# Swapping side chains in a minibinder for RNA polymerase subunit sigma-70

The target is RNA polymerase subunit sigma-70.

Target sequence: MQALPLTPLDPLAAVAPEVGHLQRLLDVYGPLLTDHQREACRLRLDEDWSYTELAETFGCTRSGAYDLIRRAFTQLEHYEQRLGHAAELARRDAVEAGLRGRLSRLSAGRV

Starting binder: SILDSYQLSEEDEELFRQMREAGVSDETIKEKRRQMKYAALILGDKYAVREVRSKAKGILREGEKAKEKAAEAA

In silico complex, binder last:
């Protein structure tokens, strides 16, 4: 059985799609987390720290670091389920970015 | 192409220079730079950029650990 040809030119195919979403949730709802939870999330999401690195820094087991992050992500998603602010902002940002990209390409391509 | 002419911030270009100093391959650095440019210019999505930046920082840190470990073994 042959695999179908891949659609060309998605350079983000190797990037985990959940990270950008959680980074937005952290920006929007991070103030509702404890300082401890917020810093752990920042290191995991913005610095790509492994659970082993988190465990070493926070003085817990790797499983403990995983549970800390899992609970914090679950809280962030819970806030989003109730409030929906991050999804709305993402929708507005995408529309705005599309318009800016078109204006930039049109300006660059003018004869 | 339009991606080739797009310039990233000095901070992000410094990150890529640090990756090279840490021994990260030119192929990997080129891939992350291209992904970041695509996220910034074509998608216009600051969280997609932030995600690529985060992964690049992780790759840099692994490169630094490997370099430090090699120096200790010498």
């Amino acid at each position: 059985m042959q695999a179908l040809p891949l659609t060309p030119l998605d350079p983000l195919a190797a990037v985990a799609p959940e990270v950008g979403h959680l980074q937005r949730l952290l920006d929007v709802y991070g103030p509702l987390l404890t300082d401890h939870q917020r810093e752990a999330c920042r290191l995991r999401l913005d610095e790509d720290w492994s659970y082993t690195e988190l465990a070493e820094t926070f003085g817990c087991t790797r499983s403990g670091a995983y549970d800390l992050i899992r609970r914090a992500f679950t809280q962030l998603e819970h806030y989003e389920q109730r409030l929906g602010h991050a999804a709305e902002l993402a929708r507005r940002d995408a529309v705005e970015a599309g318009l800016r990209g078109r204006l930039s390409r049109l300006s660059a391509g003018r004869v | 192409s339009i991606l080739d002419s797009y310039q990233l911030s000095e901070e992000d270009e410094e990150l890529f220079r640090q990756m090279r100093e840490a021994g990260v391959s030119d192929e990997t650095i080129k891939e992350k730079r291209r992904q970041m440019k695509y996220a910034a210019l074509i998608l216009g999505d600051k969280y997609a950029v932030r995600e690529v930046r985060s992964k690049a920082k992780g790759i840099l840190r692994e490169g630094e650990k490997a370099k430090e470990k090699a120096a200790e073994a010498a």

All structures and outcomes here are computed predictions, not measurements.

## Trial 1: Q35I and E51Y

Modeled together, the binder swaps Q35I and E51Y appear to impair binding. Q35 and E51 originally hydrogen-bond to the target backbone at P11 and A16, respectively. I35 only grazes P11, while Y51 rests against target V15, A16 and V19 without the hydrogen bond. Binder S54 also loses its bond to target D48. The lost bonds may outweigh the added packing, though neither swap can be blamed alone. The starting binder remains the working design.

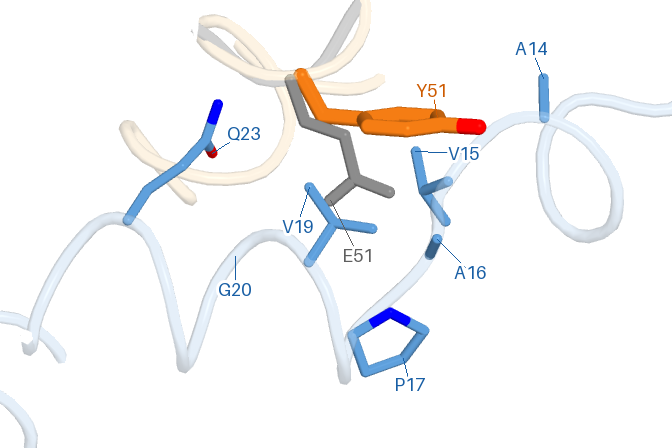
E51Y is shown near target V15, A16 and V19, with the old side chain gray, the new one orange and target residues blue. In every panel, a dashed line is a polar contact in that particular model; a bond that most other predictions lack is treated as absent in the text.

## Trial 2: G44Y

Introduced into this binder, G44Y is a large predicted setback. G44 lies in a loop and just brushes target A97; with tyrosine there, the binder cannot be placed reliably. Glycine permits backbone angles that other residues resist, so the loop may need its flexibility or its small size.

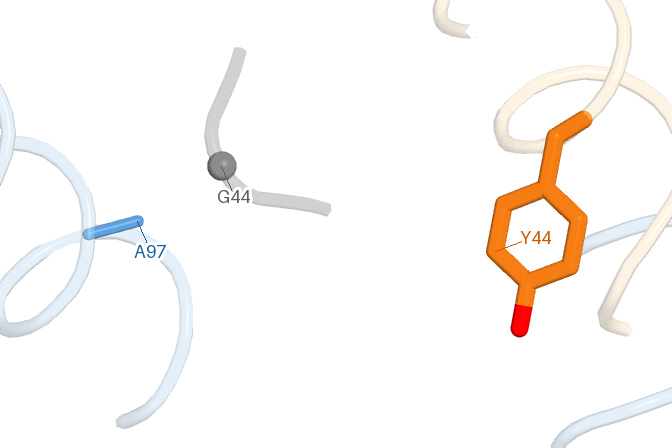
G44Y is overlaid on the working design's pose near target A97.

## Trial 3: S54R

The calculations indicate that S54R disfavors complex formation. S54, in the binder's third helix, hydrogen-bonds to the backbone of target L45 and D48. Arginine packs more widely, bonds to the target's R44 backbone and forms a salt bridge with D48. However, it also puts positive charge beside R44, and binder K57 loses its bridge to target E47. Repulsion or crowding may cost more than the new contacts return.

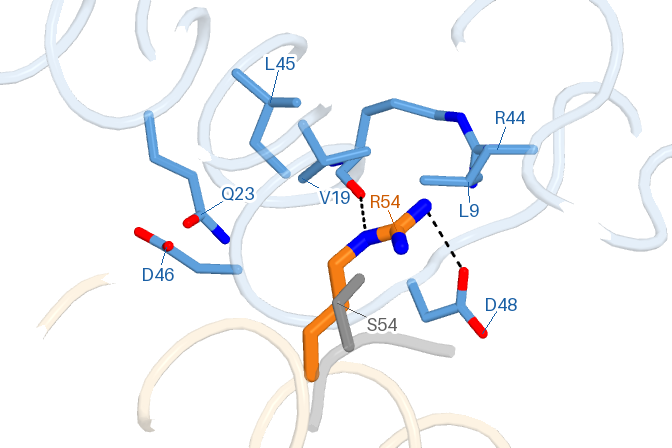
S54R is shown among target V19, R44, L45, D46 and D48.

## Trial 4: K55H and R61I

Predicted binding after K55H and R61I is much weaker, with no dependable pose. In the working design, K55 forms a salt bridge with target D48. Binder R61 bonds to the backbone of target E47 and D48, lies against W49 and pairs with E53. Removing both positive charges from this acidic patch is a likely cause, but their effects cannot be separated here.

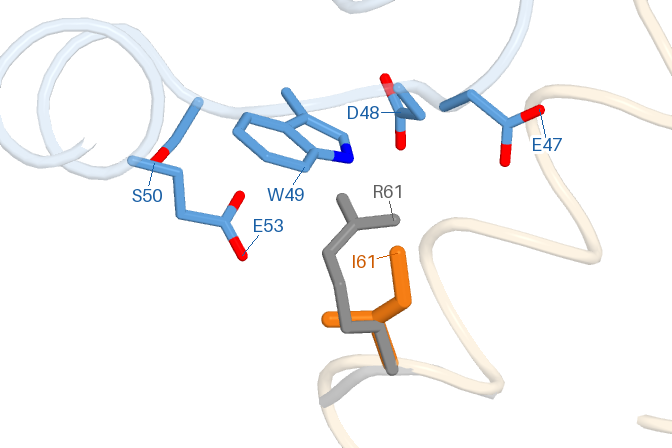
R61I is overlaid on the working design's pose beside target E47, D48, W49 and E53.

## Trial 5: R50N

R50N makes predicted binding much weaker. Binder R50 rests on target Q23 and forms salt bridges with D27 and D46, whereas N50 merely skims Q23. Asparagine is short and neutral, so it probably lacks both the reach and the charge that these aspartates call for.

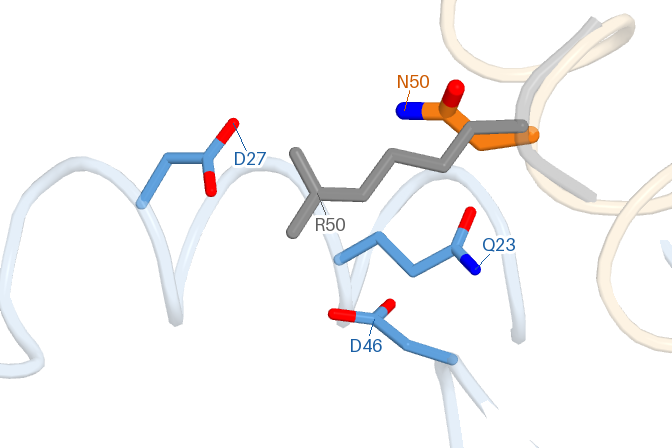
R50N is shown with target Q23, D27 and D46.

## Trial 6: V52L and K57D

This trial models V52L with K57D, and the pair appears to impair binding severely. Binder V52 lightly touches target V15, and K57 pairs with target E47; the variant has no trustworthy placement. Aspartate could repel E47, or the larger leucine could crowd V15, and the trial cannot distinguish these explanations.

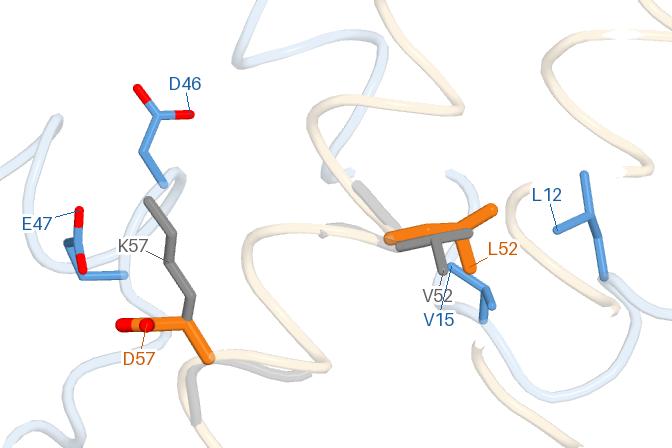
V52L and K57D are overlaid on the working design's pose near target L12, V15, D46 and E47.

## Trial 7: R50H and R61N

Introduced together, R50H and R61N are a major setback for predicted binding. No convincing complex emerges. The swaps remove the arginine that bridges target D27 and D46 and the one that engages target E47, D48, W49 and E53. Shorter, largely uncharged side chains probably cannot maintain those networks.

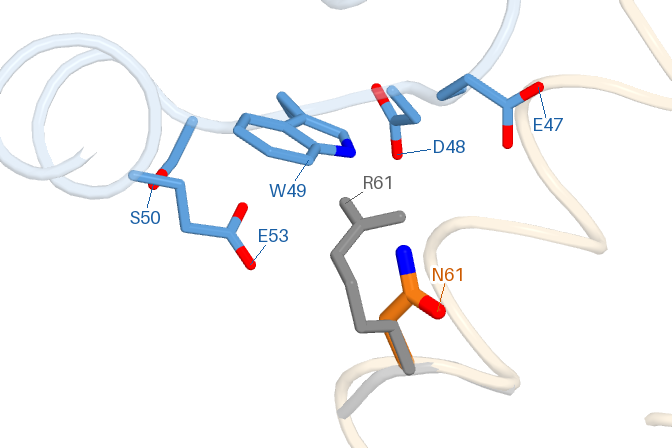
R61N is overlaid on the working design's pose near target E47, D48, W49 and E53.

## Trial 8: S54N

By calculation, S54N strongly disfavors complex formation, leaving the binder's position uncertain. Asparagine can make hydrogen bonds, but it is larger than serine and presents its polar atoms differently. It may not fit where S54 nestles against target D46 and the backbone of L45 and D48.

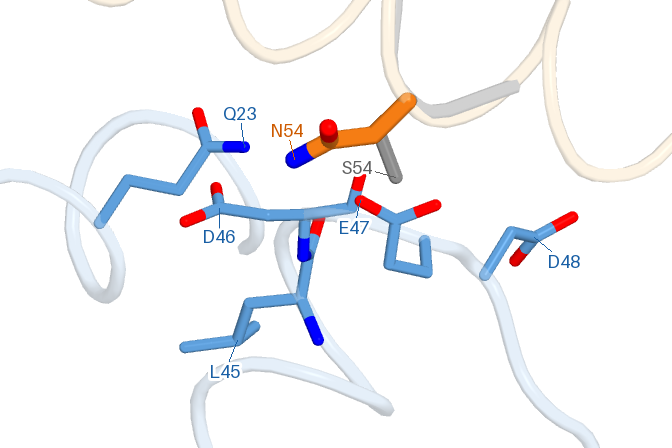
S54N is overlaid on the working design's pose beside target L45, D46, E47 and D48.

## Trial 9: K65E

Binding after K65E is predicted to be weaker. Binder K65 forms a salt bridge with target E53, while E65 finds no lasting partner. A close approach between two negative charges, binder E62 and target E53, also disappears, but that relief seems insufficient to offset the lost bridge. The working design is still the starting binder.

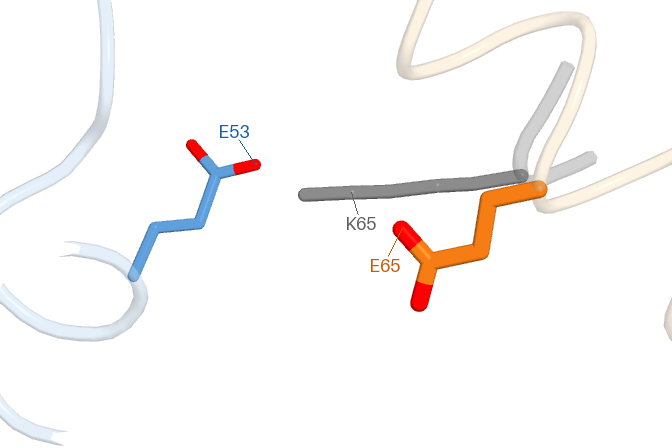
K65E is shown with target E53.

## Trial 10: E62R

E62R makes predicted binding stronger. In place of a glutamate close to target E53, the binder now has an arginine that forms a salt bridge with target D48. Binder S54 gains a bond to the backbone of target E47, although K57 loses its bridge to that residue. Turning repulsion into attraction plausibly explains the gain. E62R joins the working design.

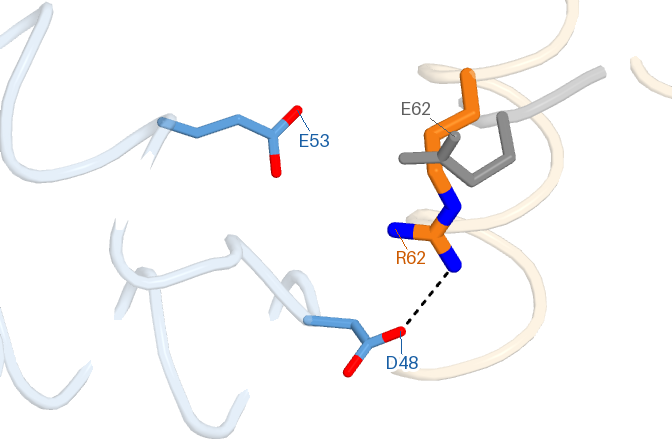
E62R is shown with target D48 and E53.

## Trial 11: R50H

Modeled in the new working design, R50H appears to impair binding greatly. The salt bridges to target D27 and D46 vanish, leaving only a faint touch on Q23. Histidine is shorter than arginine and mostly neutral, so, like R50N, this result suggests a need for a long, positive side chain.

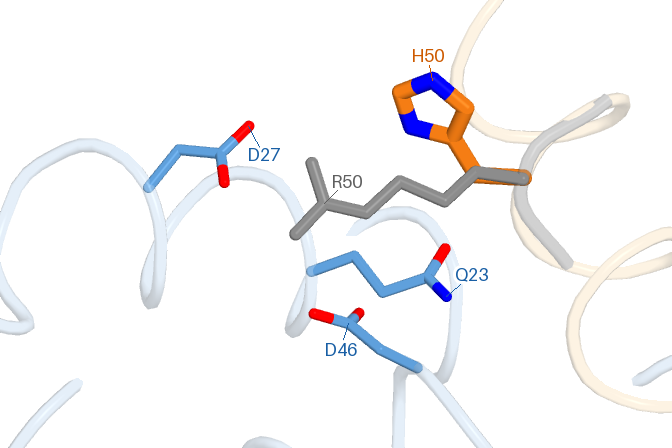
R50H is shown with target Q23, D27 and D46.

## Trial 12: S54H and R61Y

In this binder, S54H with R61Y is a large predicted setback, and the resulting pose is unreliable. Both original residues hydrogen-bond to the target backbone at E47 and D48. A histidine ring may crowd the serine's site, and tyrosine cannot replace the salt bridge to target E53. Either or both could be responsible.

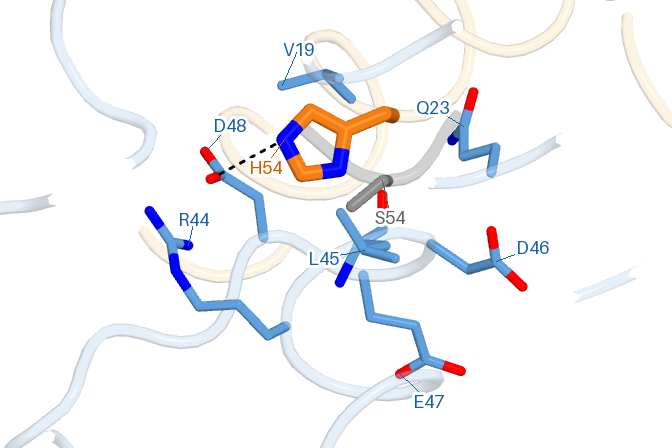
S54H is shown near target L45, D46, E47 and D48.

## Trial 13: R61V

The calculations indicate that R61V strongly disfavors binding. Valine keeps none of the arginine's contacts: the backbone bonds to target E47 and D48, the packing against W49 or the bridge to E53. Because it comes alone, this swap isolates the importance of binder position 61 as the paired swaps cannot.

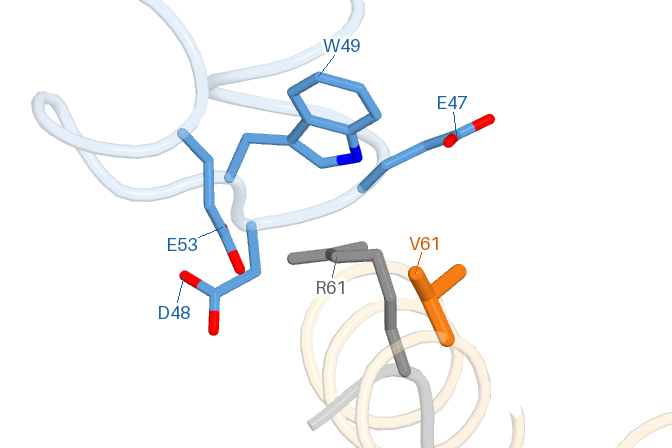
R61V is shown with target E47, D48, W49 and E53.

## Trial 14: R50L and R61Q

Computed binding after R50L and R61Q is far weaker, with no credible arrangement of the two chains. Leucine offers no polar partner to target D27 and D46. Glutamine can donate hydrogen bonds but has no charge to pair with target E53. The result fits the losses seen when either arginine is replaced alone.

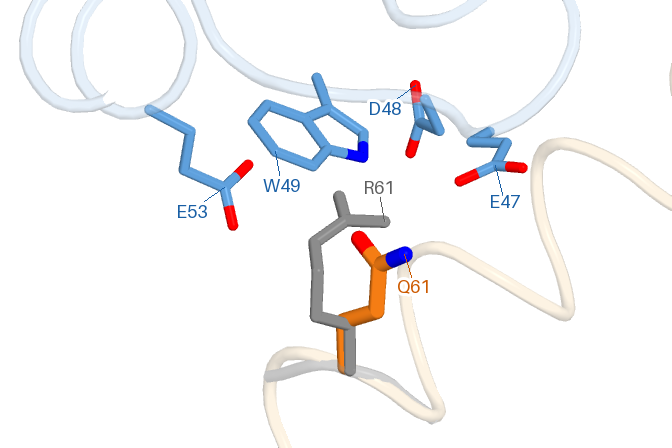
R61Q is overlaid on the working design's pose beside target E47, D48, W49 and E53.

## Trial 15: A48V

A48V makes essentially no difference to predicted binding. Binder A48 hardly reaches target L12, while valine settles against target V15. This added hydrophobic contact seems too modest to matter, and the working design keeps alanine.

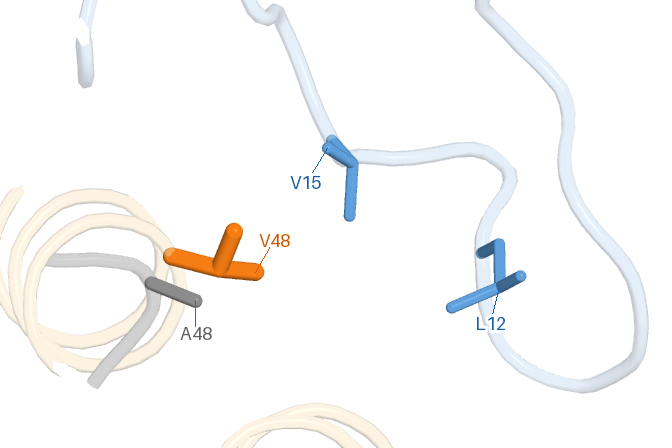
A48V is shown with target L12 and V15.

## Trial 16: E51Q and E64R

Modeled together, E51Q and E64R appear to enhance binding. Like the glutamate before it, Q51 lies against target V15 and V19 and bonds to the A16 backbone. Binder position 64 has no persistent target contact before or after, and binder Y47 stops packing against target D27. These contacts do not explain the gain. Both swaps make the binder more positive, which might suit the acidic site, but neither earns individual credit. Both join E62R in the working design.

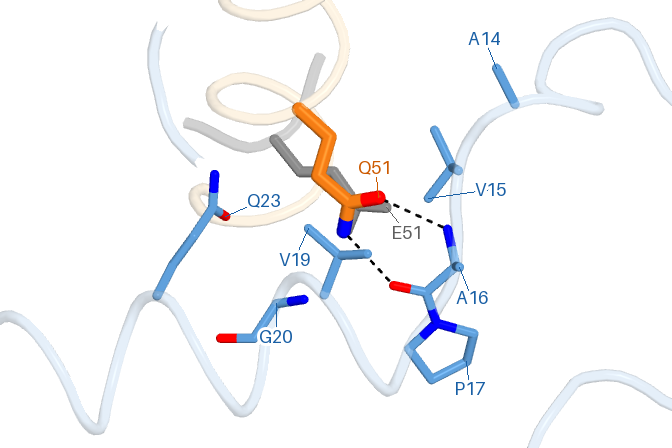
E51Q is shown near target V15, A16 and V19.

## Trial 17: S54A and E72K

Introduced as a pair, S54A and E72K are roughly neutral for predicted binding. Alanine gives up the hydrogen bonds to the backbone of target L45, E47 and D48 but fits against D46 and E47. Binder position 72 makes no steady target contact in either form. Unless E72K compensates from a distance, the serine's bonds seem dispensable. Neither swap is kept.

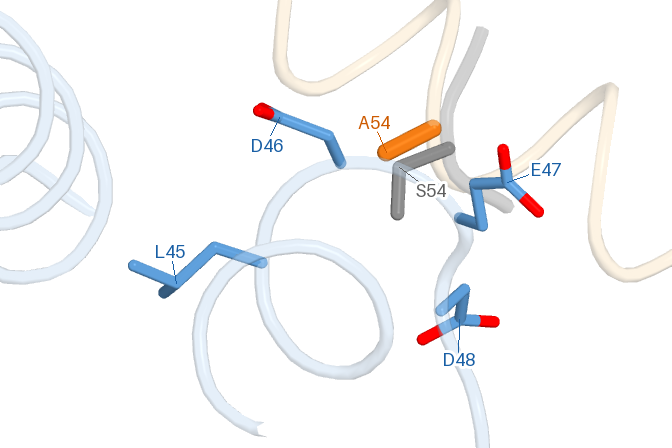
S54A is shown with target L45, D46, E47 and D48.

## Trial 18: Q51F

According to the calculations, Q51F disfavors complex formation. Phenylalanine retains contact with target V19 but loses V15 and the backbone bond to A16. Elsewhere, binder Q35 slips off target L12, and binder S54 loses its bonds to target E47 and D48. An aromatic ring here may both sacrifice a hydrogen bond and shift the binder, which also fits the trial containing E51Y.

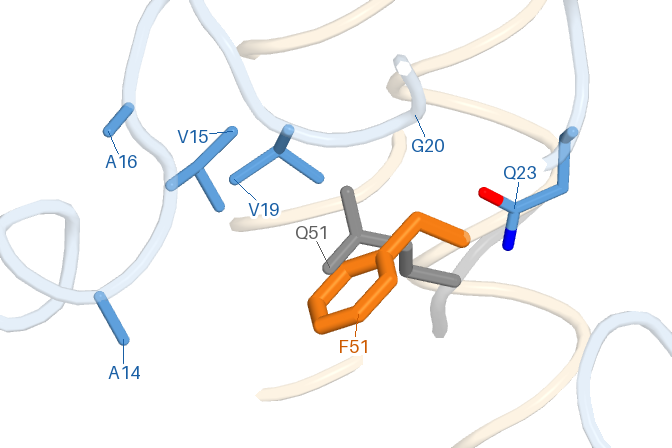
Q51F is shown near target V15, A16 and V19.

## Trial 19: K30R and S54A

Predicted binding after K30R and S54A is about the same. Binder position 30, in the second helix, has no stable target contact with either side chain. A54 again lacks the serine's hydrogen bonds but stays against target D46. Binder A48 gains packing against target V15, while Q35 loses it against target L12. Small size appears to matter more than hydrogen bonding at position 54, although alanine is never tested alone. Neither swap is carried forward.

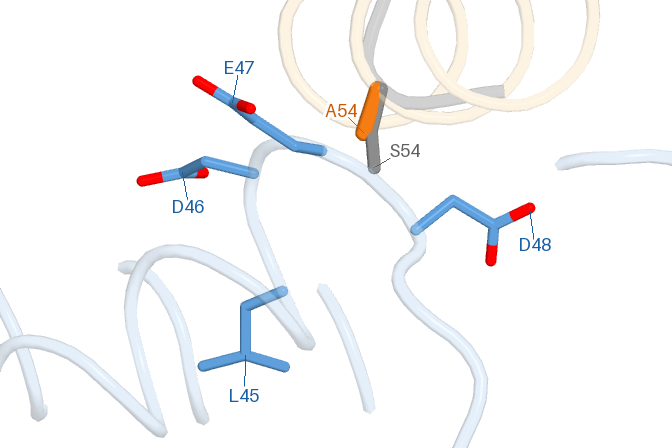
S54A is shown beside target L45, D46, E47 and D48.

## The resulting design: E51Q, E62R and E64R

The best design carries E51Q, E62R and E64R. It is predicted to bind far better than the starting binder, and its interface is modeled with confidence.

Final binder: SILDSYQLSEEDEELFRQMREAGVSDETIKEKRRQMKYAALILGDKYAVRQVRSKAKGILRRGRKAKEKAAEAA

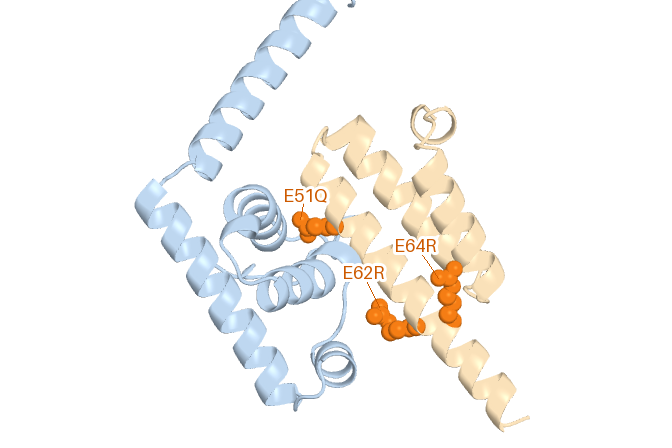
The whole final complex is shown with the target pale blue, the binder pale orange and the side chains changed by E51Q, E62R and E64R as orange spheres.

## What this target wants from a binder

The predictions favor a helix that presents long, positive side chains to the target's acidic residues. The clearest anchors are binder R50, which bridges target D27 and D46, and binder R61, which engages target E47, D48, W49 and E53. Arginine at binder position 62 and lysine at 65 each outperform glutamate, pairing with target D48 and E53, respectively. Binder K55 also pairs with D48, though its contribution is not isolated.

At binder position 54, the predictions favor a small residue: serine or, apparently, alanine. At 51, they lean toward a polar side chain such as glutamine that can bond to the target's A16 backbone while resting on V15 and V19. Binder Q35, Y38 and L43 cover target L12, and binder Y47 lies across target G20, Q23 and R24, but no single swap tests these contacts.

The predictions argue against replacing either anchor arginine, pointing negative charges at the acidic patch, enlarging binder position 54, or putting an aromatic ring at 51 or in place of the loop's G44.